# A nanobody at the surface of a HigA antidote protein

The surface covered by this nanobody was a patch of helices and adjoining loops, where acidic and polar groups lay beside aromatic and aliphatic side chains. It belonged to a HigA family addiction module antidote protein from unclassified Acidobacteriota, possibly just one domain of it. All structures and binding effects here were computed, so however plausible, they remain unmeasured predictions.

Target sequence: MAKAVTDPIHPGEILLEEFLKTYTPPVSQTDAADRLGWTFVRLNQFVNGKRAVTAANAIALGELTGTSPEFWMNLQVRHDLRMAQRNRERRGVPKVRSLVKKRPAPAQVVR

Starting nanobody: QVQLQESGGGLVQAGGSLRLSCAASGNISGIKSMGWYRQAPGKEREFVASISRRGITDYADSVKGRFTISRDNAKNTVYLQMNSLKPEDTAVYYCAVSKRPLTHYVPEDAYWGQGTQVTVSS

Predicted structure:
């Protein structure tokens, strides 16, 4: 699946490209799905960016790959924030007025 | 064919901080992940932290919130900022680099540094 240069990396792409394809021999999606207790379709949807990491599947993905559940949750957070930022830019969403009043930056002291 | 140069270890009191660094050189074009493992006397080598080329990090539970891994891709150098050190962190710390993700299991296909001693006194 070719993505636009600005698309953030989905965690499913990390599973496929960084983990499954890098073994010798590569691990098939069928084998990974069997190990996870998922259908092939569920795994295929995940690696194609159609399904998100959840807390439950982050634990399973961590067990599969020898990584923490937080590794997978953090990938999802990074992806979702970048998607949300792009959507706000496209729609021209105004910046939220902060509760914190921004003061002018103090002049740098040259020493 | 990959050379790893580690630095930054030493002796520190509990609660203190150290920063480790490890520079990779040689045939490094395929390196995707860099990280740190550690080995205390009488124990098996264990995962500490990893970082991918894209900045994706992972940490062992025992160091989350205290250690921060970072890398400078231009210098092929990985850093480990270790804060709030405990006597339990005493170990030889090994830099590792790999063409595959570094995981909580000790990899067979990583390149290893020679190790640097970190000693945390109470």
């Amino acid at each position: 699946m070719a993505k636009a240069v600005t698309d953030p990396i989905h965690p499913g792409e990390i599973l496929l490209e960084e983990f499954l394809k890098t073994y010798t021999p590569p691990v098939s999606q069928t084998d990974a799905a069997d190990r996870l207790g998922w259908t092939f379709v569920r795994l295929n949807q995940f690696v194609n960016g159609k399904r998100a990491v959840t807390a439950a599947n982050a634990i399973a993905l961590g067990e599969l790959t020898g990584t923490s559940p937080e590794f997978w949750m953090n990938l999802q957070v990074r992806h979702d924030l970048r998607m949300a930022q792009r959507n706000r830019e496209r729609r021209g969403v105004p910046k939220v007025r902060s509760l914190v009043k921004k003061r002018p930056a103090p002049a740098q002291v040259v020493r | 064919q990959v050379q790893l140069q580690e630095s930054g270890g030493g002796l520190v009191q509990a609660g203190g901080s150290l920063r480790l660094s490890c520079a990779a050189s040689g045939n490094i074009s395929g390196i995707k992940s860099m990280g740190w493992y550690r080995q205390a006397p009488g124990k098996e080598r264990e995962f500490v932290a990893s970082i991918s080329r894209r900045g994706i990090t992972d940490y062992a539970d025992s160091v989350k919130g205290r250690f921060t891994i970072s890398r400078d891709n231009a210098k092929n150098t990985v850093y480990l900022q270790m804060n709030s050190l405990k006597p339990e962190d005493t170990a030889v710390y090994y830099c590792a680099v790999s063409k595959r993700p570094l995981t909580h299991y000790v990899p067979e296909d990583a390149y290893w540094g020679q190790g640097t001693q970190v000693t945390v006194s109470s």

Residues are numbered sequentially along each chain, not by an antibody scheme. Each round made one or more swaps in the working design, the best binder so far, and was judged against it.

## CDR2 and CDR3 across the helices and loops

The first round tried R54->K/R100->H. In CDR2, binder R54 touched target I9 and hydrogen-bonded through its backbone to target R78. In CDR3, R100 lay against target T22 and Y23, hydrogen-bonding to both. The pair left the nanobody a far weaker predicted binder, with no reliable placement on the target. Histidine lacks arginine's reach, but the damage could not be assigned to either swap.

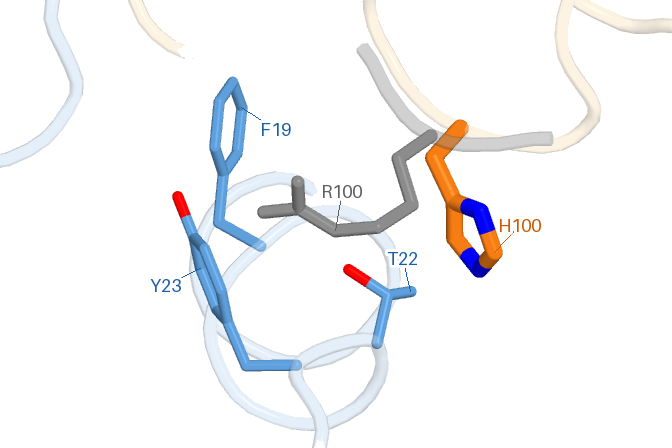
R100->H beside target F19, T22 and Y23, with the old side chain gray, the new one orange and the target's residues blue. Here and below, any dashes link polar atoms that lie close in one sampled model; the text follows the consensus of the predictions, so the two can differ.

Next came I56->M, at a CDR2 residue resting on target F71, L75 and R78. Honestly, this mutant looked like an improvement in the prediction, and it became the working design. M56 touched target I14 and L75. Methionine is unbranched and flexible, which may have let it settle better into this hydrophobic patch.

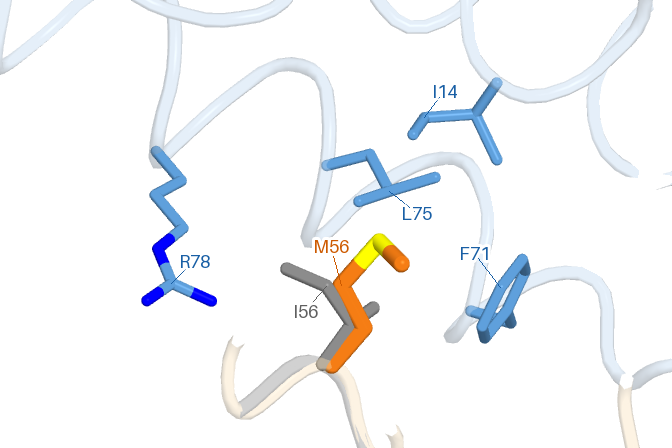
I56->M among target I14, F71, L75 and R78.

D58->N/H104->V changed both sides of a target loop. Binder D58, in CDR2, hydrogen-bonded to target S68 and touched T67 and F71. H104, in CDR3, lay along target G66, T67 and S68, bonding backbone to backbone with G66. With these swaps, the binder was predicted to grip far worse. N58 kept the S68 bonds but left F71, while V104 held only G66. Binder R100 also loosened, and new contacts from T103 and Y105 did not compensate. Lost charge, the lost ring or both could have been responsible.

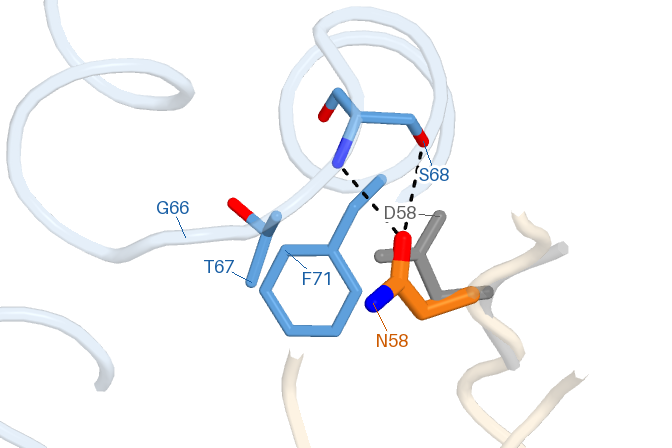
D58->N near target G66, T67, S68 and F71.

R100->E was evaluated next, removing the arginine that bonded to target T22 and leaned on Y23. The computed call was strongly unfavorable, and no dependable complex emerged. Glutamate cannot donate arginine's hydrogen bonds, and its charge probably suited a helix carrying target E17 and E18 poorly.

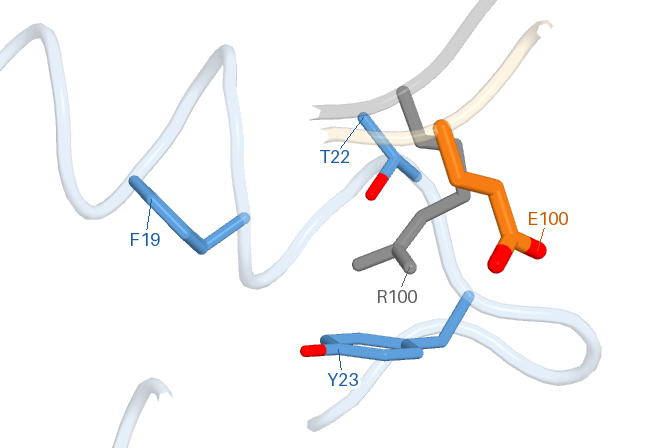
R100->E beside target F19, T22 and Y23.

## The rim and the T22 helix

T57->S/Y105->V altered a CDR2 residue that grazed target F71 and a CDR3 ring that touched target G66. It left the nanobody an equally good predicted binder, and the working design stood. S57 still grazed F71, while V105 made no lasting contact. Both positions appeared peripheral.

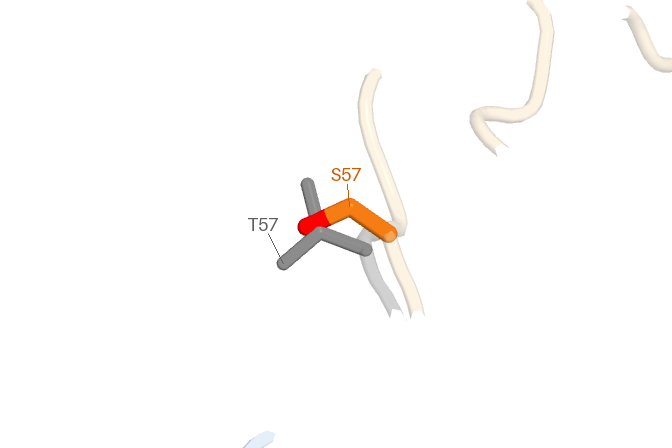
T57->S, with no target residue close enough to be drawn.

R100->L/P101->G replaced the binder's link to target T22 and Y23, along with the proline resting on target E18 and F19. Honestly, the modelled mutant looked like a big step backward, with no trustworthy binding position. Leucine has no side-chain hydrogen bonds to offer, and glycine loosens a loop while removing bulk. Either could have hurt.

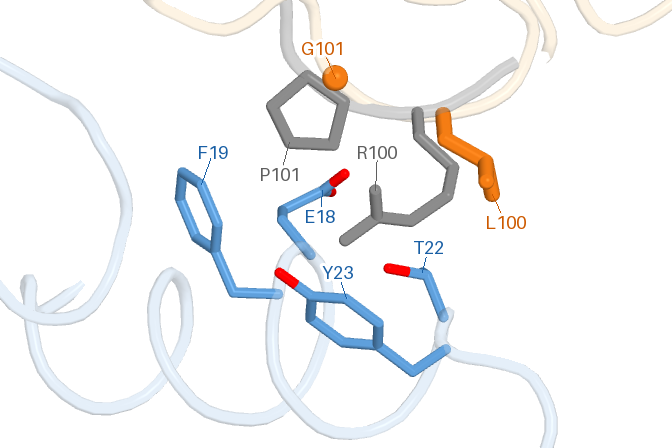
R100->L/P101->G laid onto the earlier design's pose, near target E18, F19, T22 and Y23.

T57->N returned to the binder threonine that skimmed target F71. With this swap, the binder was expected to grip about the same, so it was not kept. Asparagine skimmed F71 too, suggesting that small polar residues were interchangeable here.

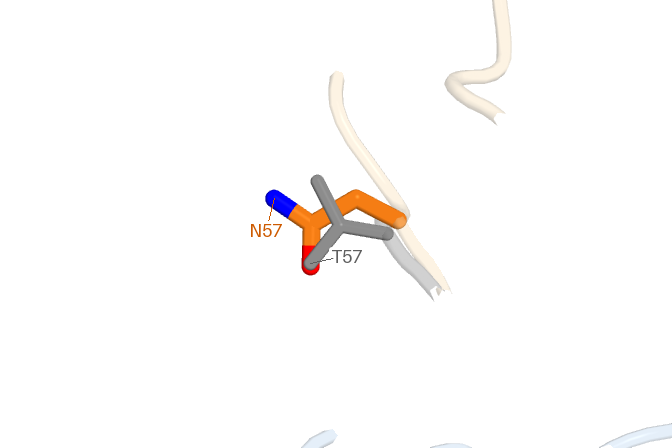
T57->N, with no target residue near enough to appear.

R100->T put a short hydroxyl side chain in place of the arginine spanning target T22 and Y23. The predicted effect on binding was unfavorable. T100 only brushed T22, and the hydrogen bonds vanished. Polarity alone seemed insufficient without arginine's length and donor groups.

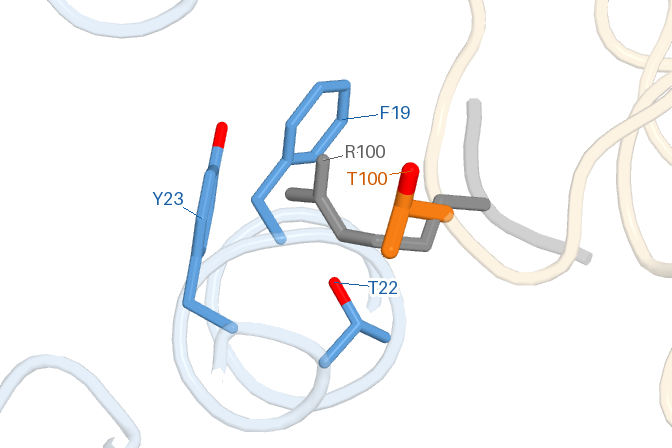
R100->T beside target F19, T22 and Y23.

## The G66 loop and the E18 face

D58->N/H104->G altered the binder aspartate bonded to target S68 and the histidine lining G66 through S68. It left the nanobody a much weaker predicted binder that could not be placed with confidence. Glycine removed the ring and probably made the backbone more mobile. D58->N had now featured in both setbacks at this loop, but was never tested alone.

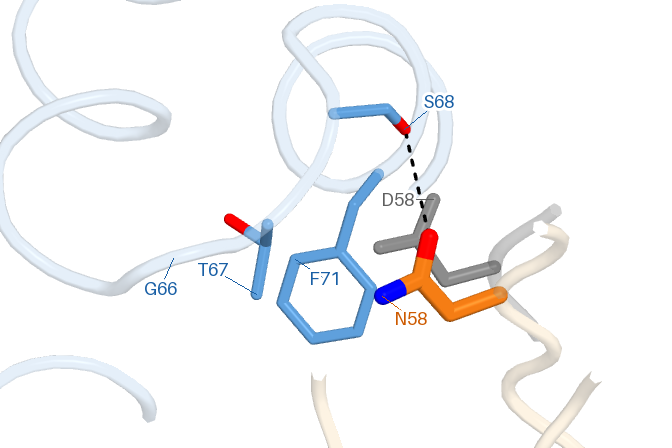
D58->N next to target G66, T67, S68 and F71.

P101->R replaced the binder proline lying against target E18 and F19. Honestly, the mutant looked like a step backward in the model. R101 formed a salt bridge with E18 and touched F19 and F71, but neighboring R100 lost its hydrogen bond to the side chain of target T22. The long side chain may have gained its contacts by disturbing a more valuable one.

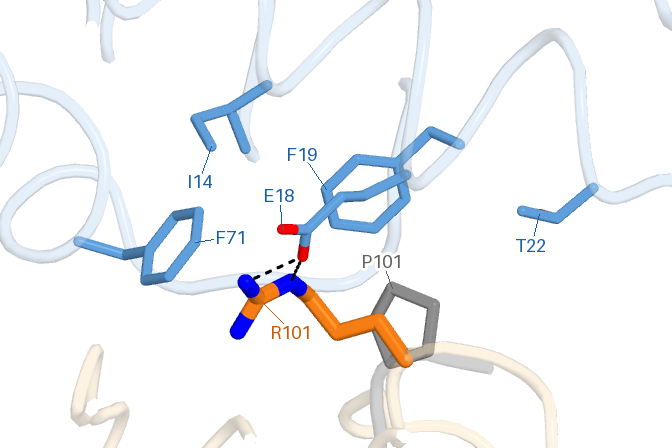
P101->R among target I14, E18, F19, T22 and F71.

K32->R/R54->F changed a CDR1 lysine salt-bridged to target E18 and the CDR2 arginine touching target I9. With both, the binder was predicted to grip better, and they were carried forward. R32 kept the bridge and reached target T22. F54 lay against target I14 and E18, with a backbone hydrogen bond to R78. Binder R53 gained a bridge to E18, and M56 shifted from I14 toward target F71 and N74. An uncharged ring plausibly suited a partly hydrophobic site flanked by target arginines, though neither swap could be credited separately.

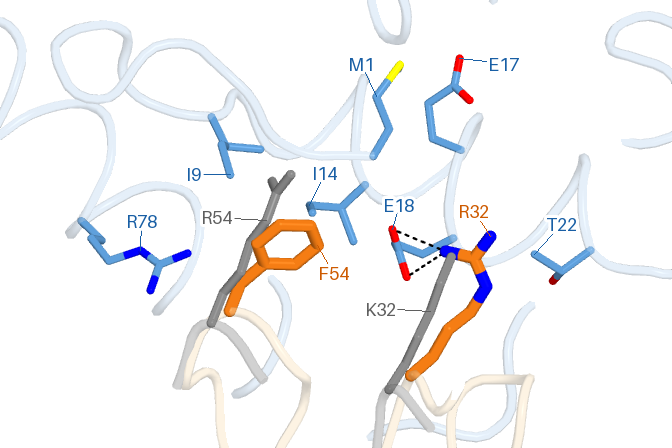
R54->F/K32->R near target I9, I14, E17, E18, T22 and R78.

T103->N altered a CDR3 threonine sitting against target G66. The computed call was strongly unfavorable, with no credible docked arrangement. So modest a contact did not explain so large a loss. Threonine's branched shape may have helped organize the loop.

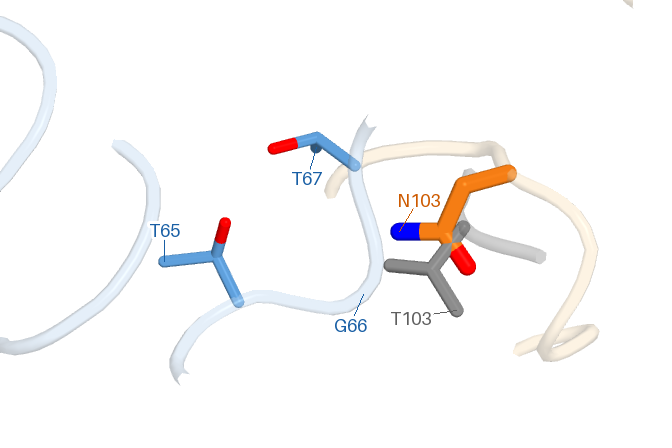
T103->N beside target T65, G66 and T67.

R53->S removed CDR2's salt bridge to target E18. It left the nanobody an equally good predicted binder and was not adopted. S53 had no persistent contact, and binder R32 slipped off target T22. The bridge was apparently dispensable, perhaps because R32 already paired with E18.

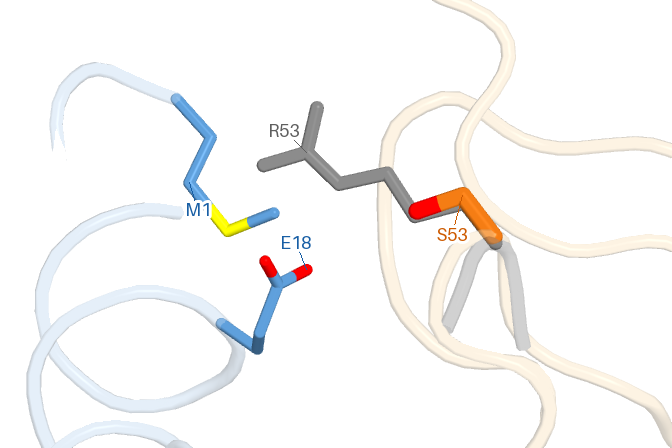
R53->S near target M1 and E18.

R53->N/P101->Y changed that same bridging arginine and the binder proline on target E18 and F19. Honestly, the prediction looked like a step backward. N53 made no stable contact. Y101 left E18 and touched target F19, T67 and F71, while R100 again lost its bond to the T22 side chain. Since serine had been tolerated at 53, the bulky tyrosine was the likelier cause, though it was not isolated.

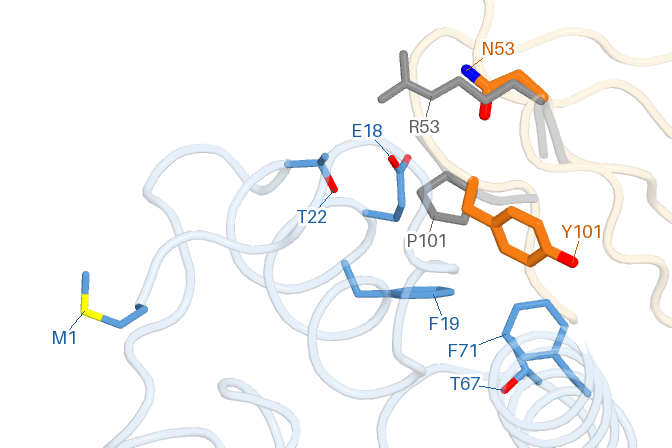
P101->Y/R53->N near target E18, F19, T22, T67 and F71.

## Side chains around S68, G66 and E18

D58->E lengthened the binder acid that bonded to target S68 and touched F71. With this swap, the modelled grip was far worse. E58 kept those contacts, but framework K64 lost its salt bridge to target E70, and R100 lost its bond to the T22 backbone. Accommodating an extra methylene may have nudged the whole nanobody out of position.

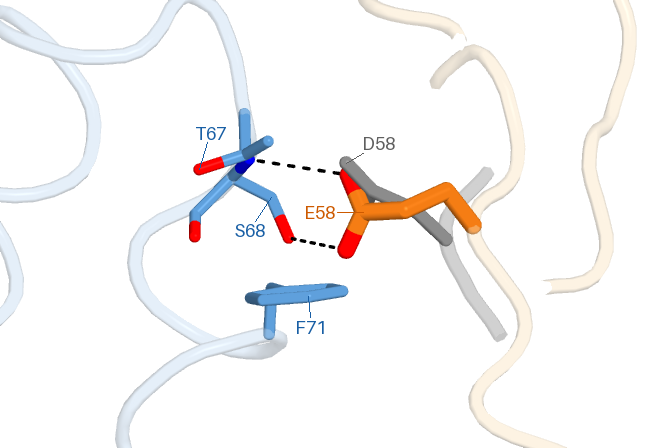
D58->E beside target T67, S68 and F71.

Y105->E exchanged the binder ring touching target G66 for an acid. The predicted call was neutral, and the working design was unchanged. Like valine earlier, glutamate made no sustained contact, so the tyrosine probably contributed little.

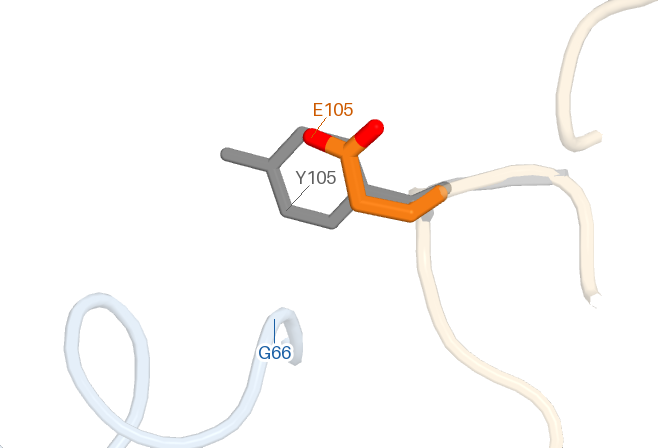
Y105->E near target G66.

R32->N/F54->G shrank the binder arginine on target E18 and T22 and the ring on I14 and E18. It left the nanobody a far weaker predicted binder. N32 managed a hydrogen bond to E18, and G54 scarcely reached target R78. The R53 bridge and R100's bond to the T22 backbone also disappeared. Lost charge and lost hydrophobic cover could both have contributed.

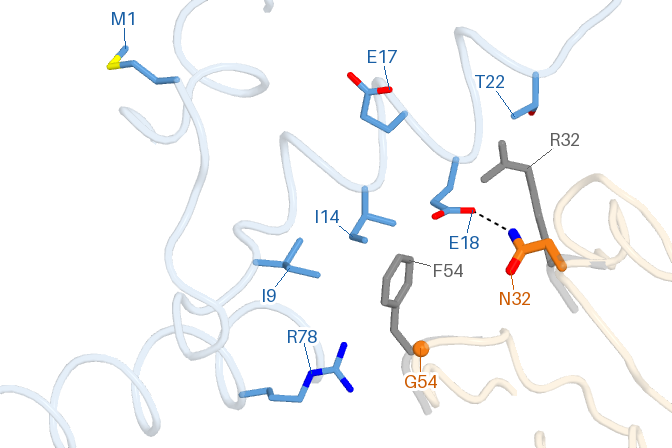
F54->G/R32->N near target I9, I14, E17, E18, T22 and R78.

H104->L replaced the binder histidine that lay along target G66 through S68 and bonded to the G66 and S68 backbones. Honestly, this mutant looked like a step backward in predicted binding. L104 kept its G66 contacts but lost T67 and S68, as valine had. A flat, polar ring seemed to fit this loop better than an aliphatic side chain.

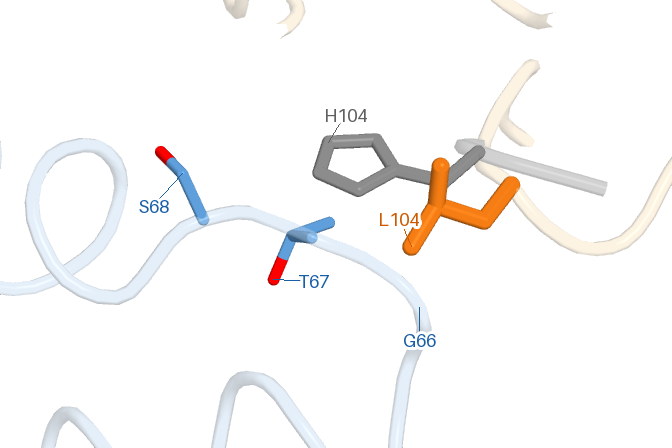
H104->L beside target G66, T67 and S68.

P101->I revisited the binder proline against target E18 and F19. With isoleucine, the binder was predicted to grip better, and the swap was kept. I101 touched the same residues, and R100 gained a hydrogen bond to target Y23. Unlike arginine and tyrosine, this compact hydrophobic side chain did not extend to F71, and it may have filled the site while leaving R100 well placed.

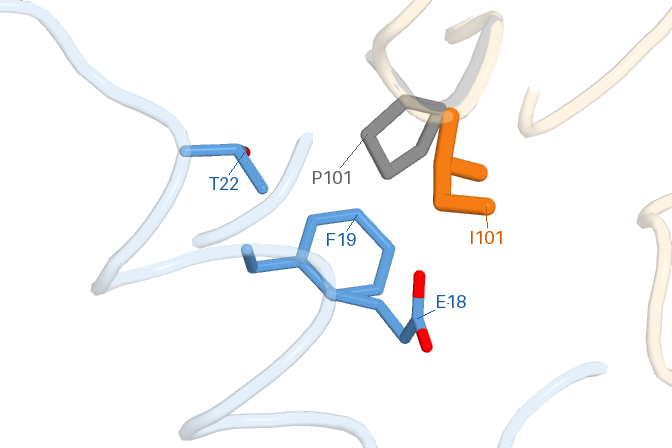
P101->I beside target E18, F19 and T22.

## The whole interface

The best design carried K32->R/R54->F/I56->M/P101->I. It was predicted to bind far better than the starting nanobody, with a confidently modelled interface.

Final nanobody: QVQLQESGGGLVQAGGSLRLSCAASGNISGIRSMGWYRQAPGKEREFVASISRFGMTDYADSVKGRFTISRDNAKNTVYLQMNSLKPEDTAVYYCAVSKRILTHYVPEDAYWGQGTQVTVSS

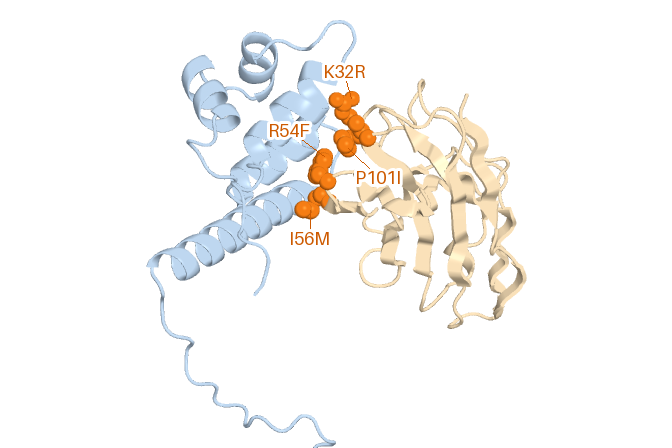
The final complex, with the target pale blue, the binder pale orange and the side chains that differ from the start as orange spheres.

The predictions favored hydrophobic cover over target I14, F19, F71 and L75, supplied by flexible methionine at binder position 56, compact isoleucine at 101 and phenylalanine at 54. That ring arrived together with R32, whose charge complemented target E18.

Around this patch, the target appeared to want precisely sized polar partners: arginine at binder position 100 for T22 and Y23, aspartate at 58 for S68, and threonine at 103 and histidine at 104 along the G66 loop. Framework K64 paired with target E70 but was never varied. Binder positions 53, 57 and 105 were more forgiving.

The predictions argued against replacing R100, lengthening D58, putting asparagine at 103 or an aliphatic residue at 104, shrinking 32 and 54 together, and placing long or bulky side chains at 101. Above all, they favored closer packing that left the existing hydrogen bonds intact.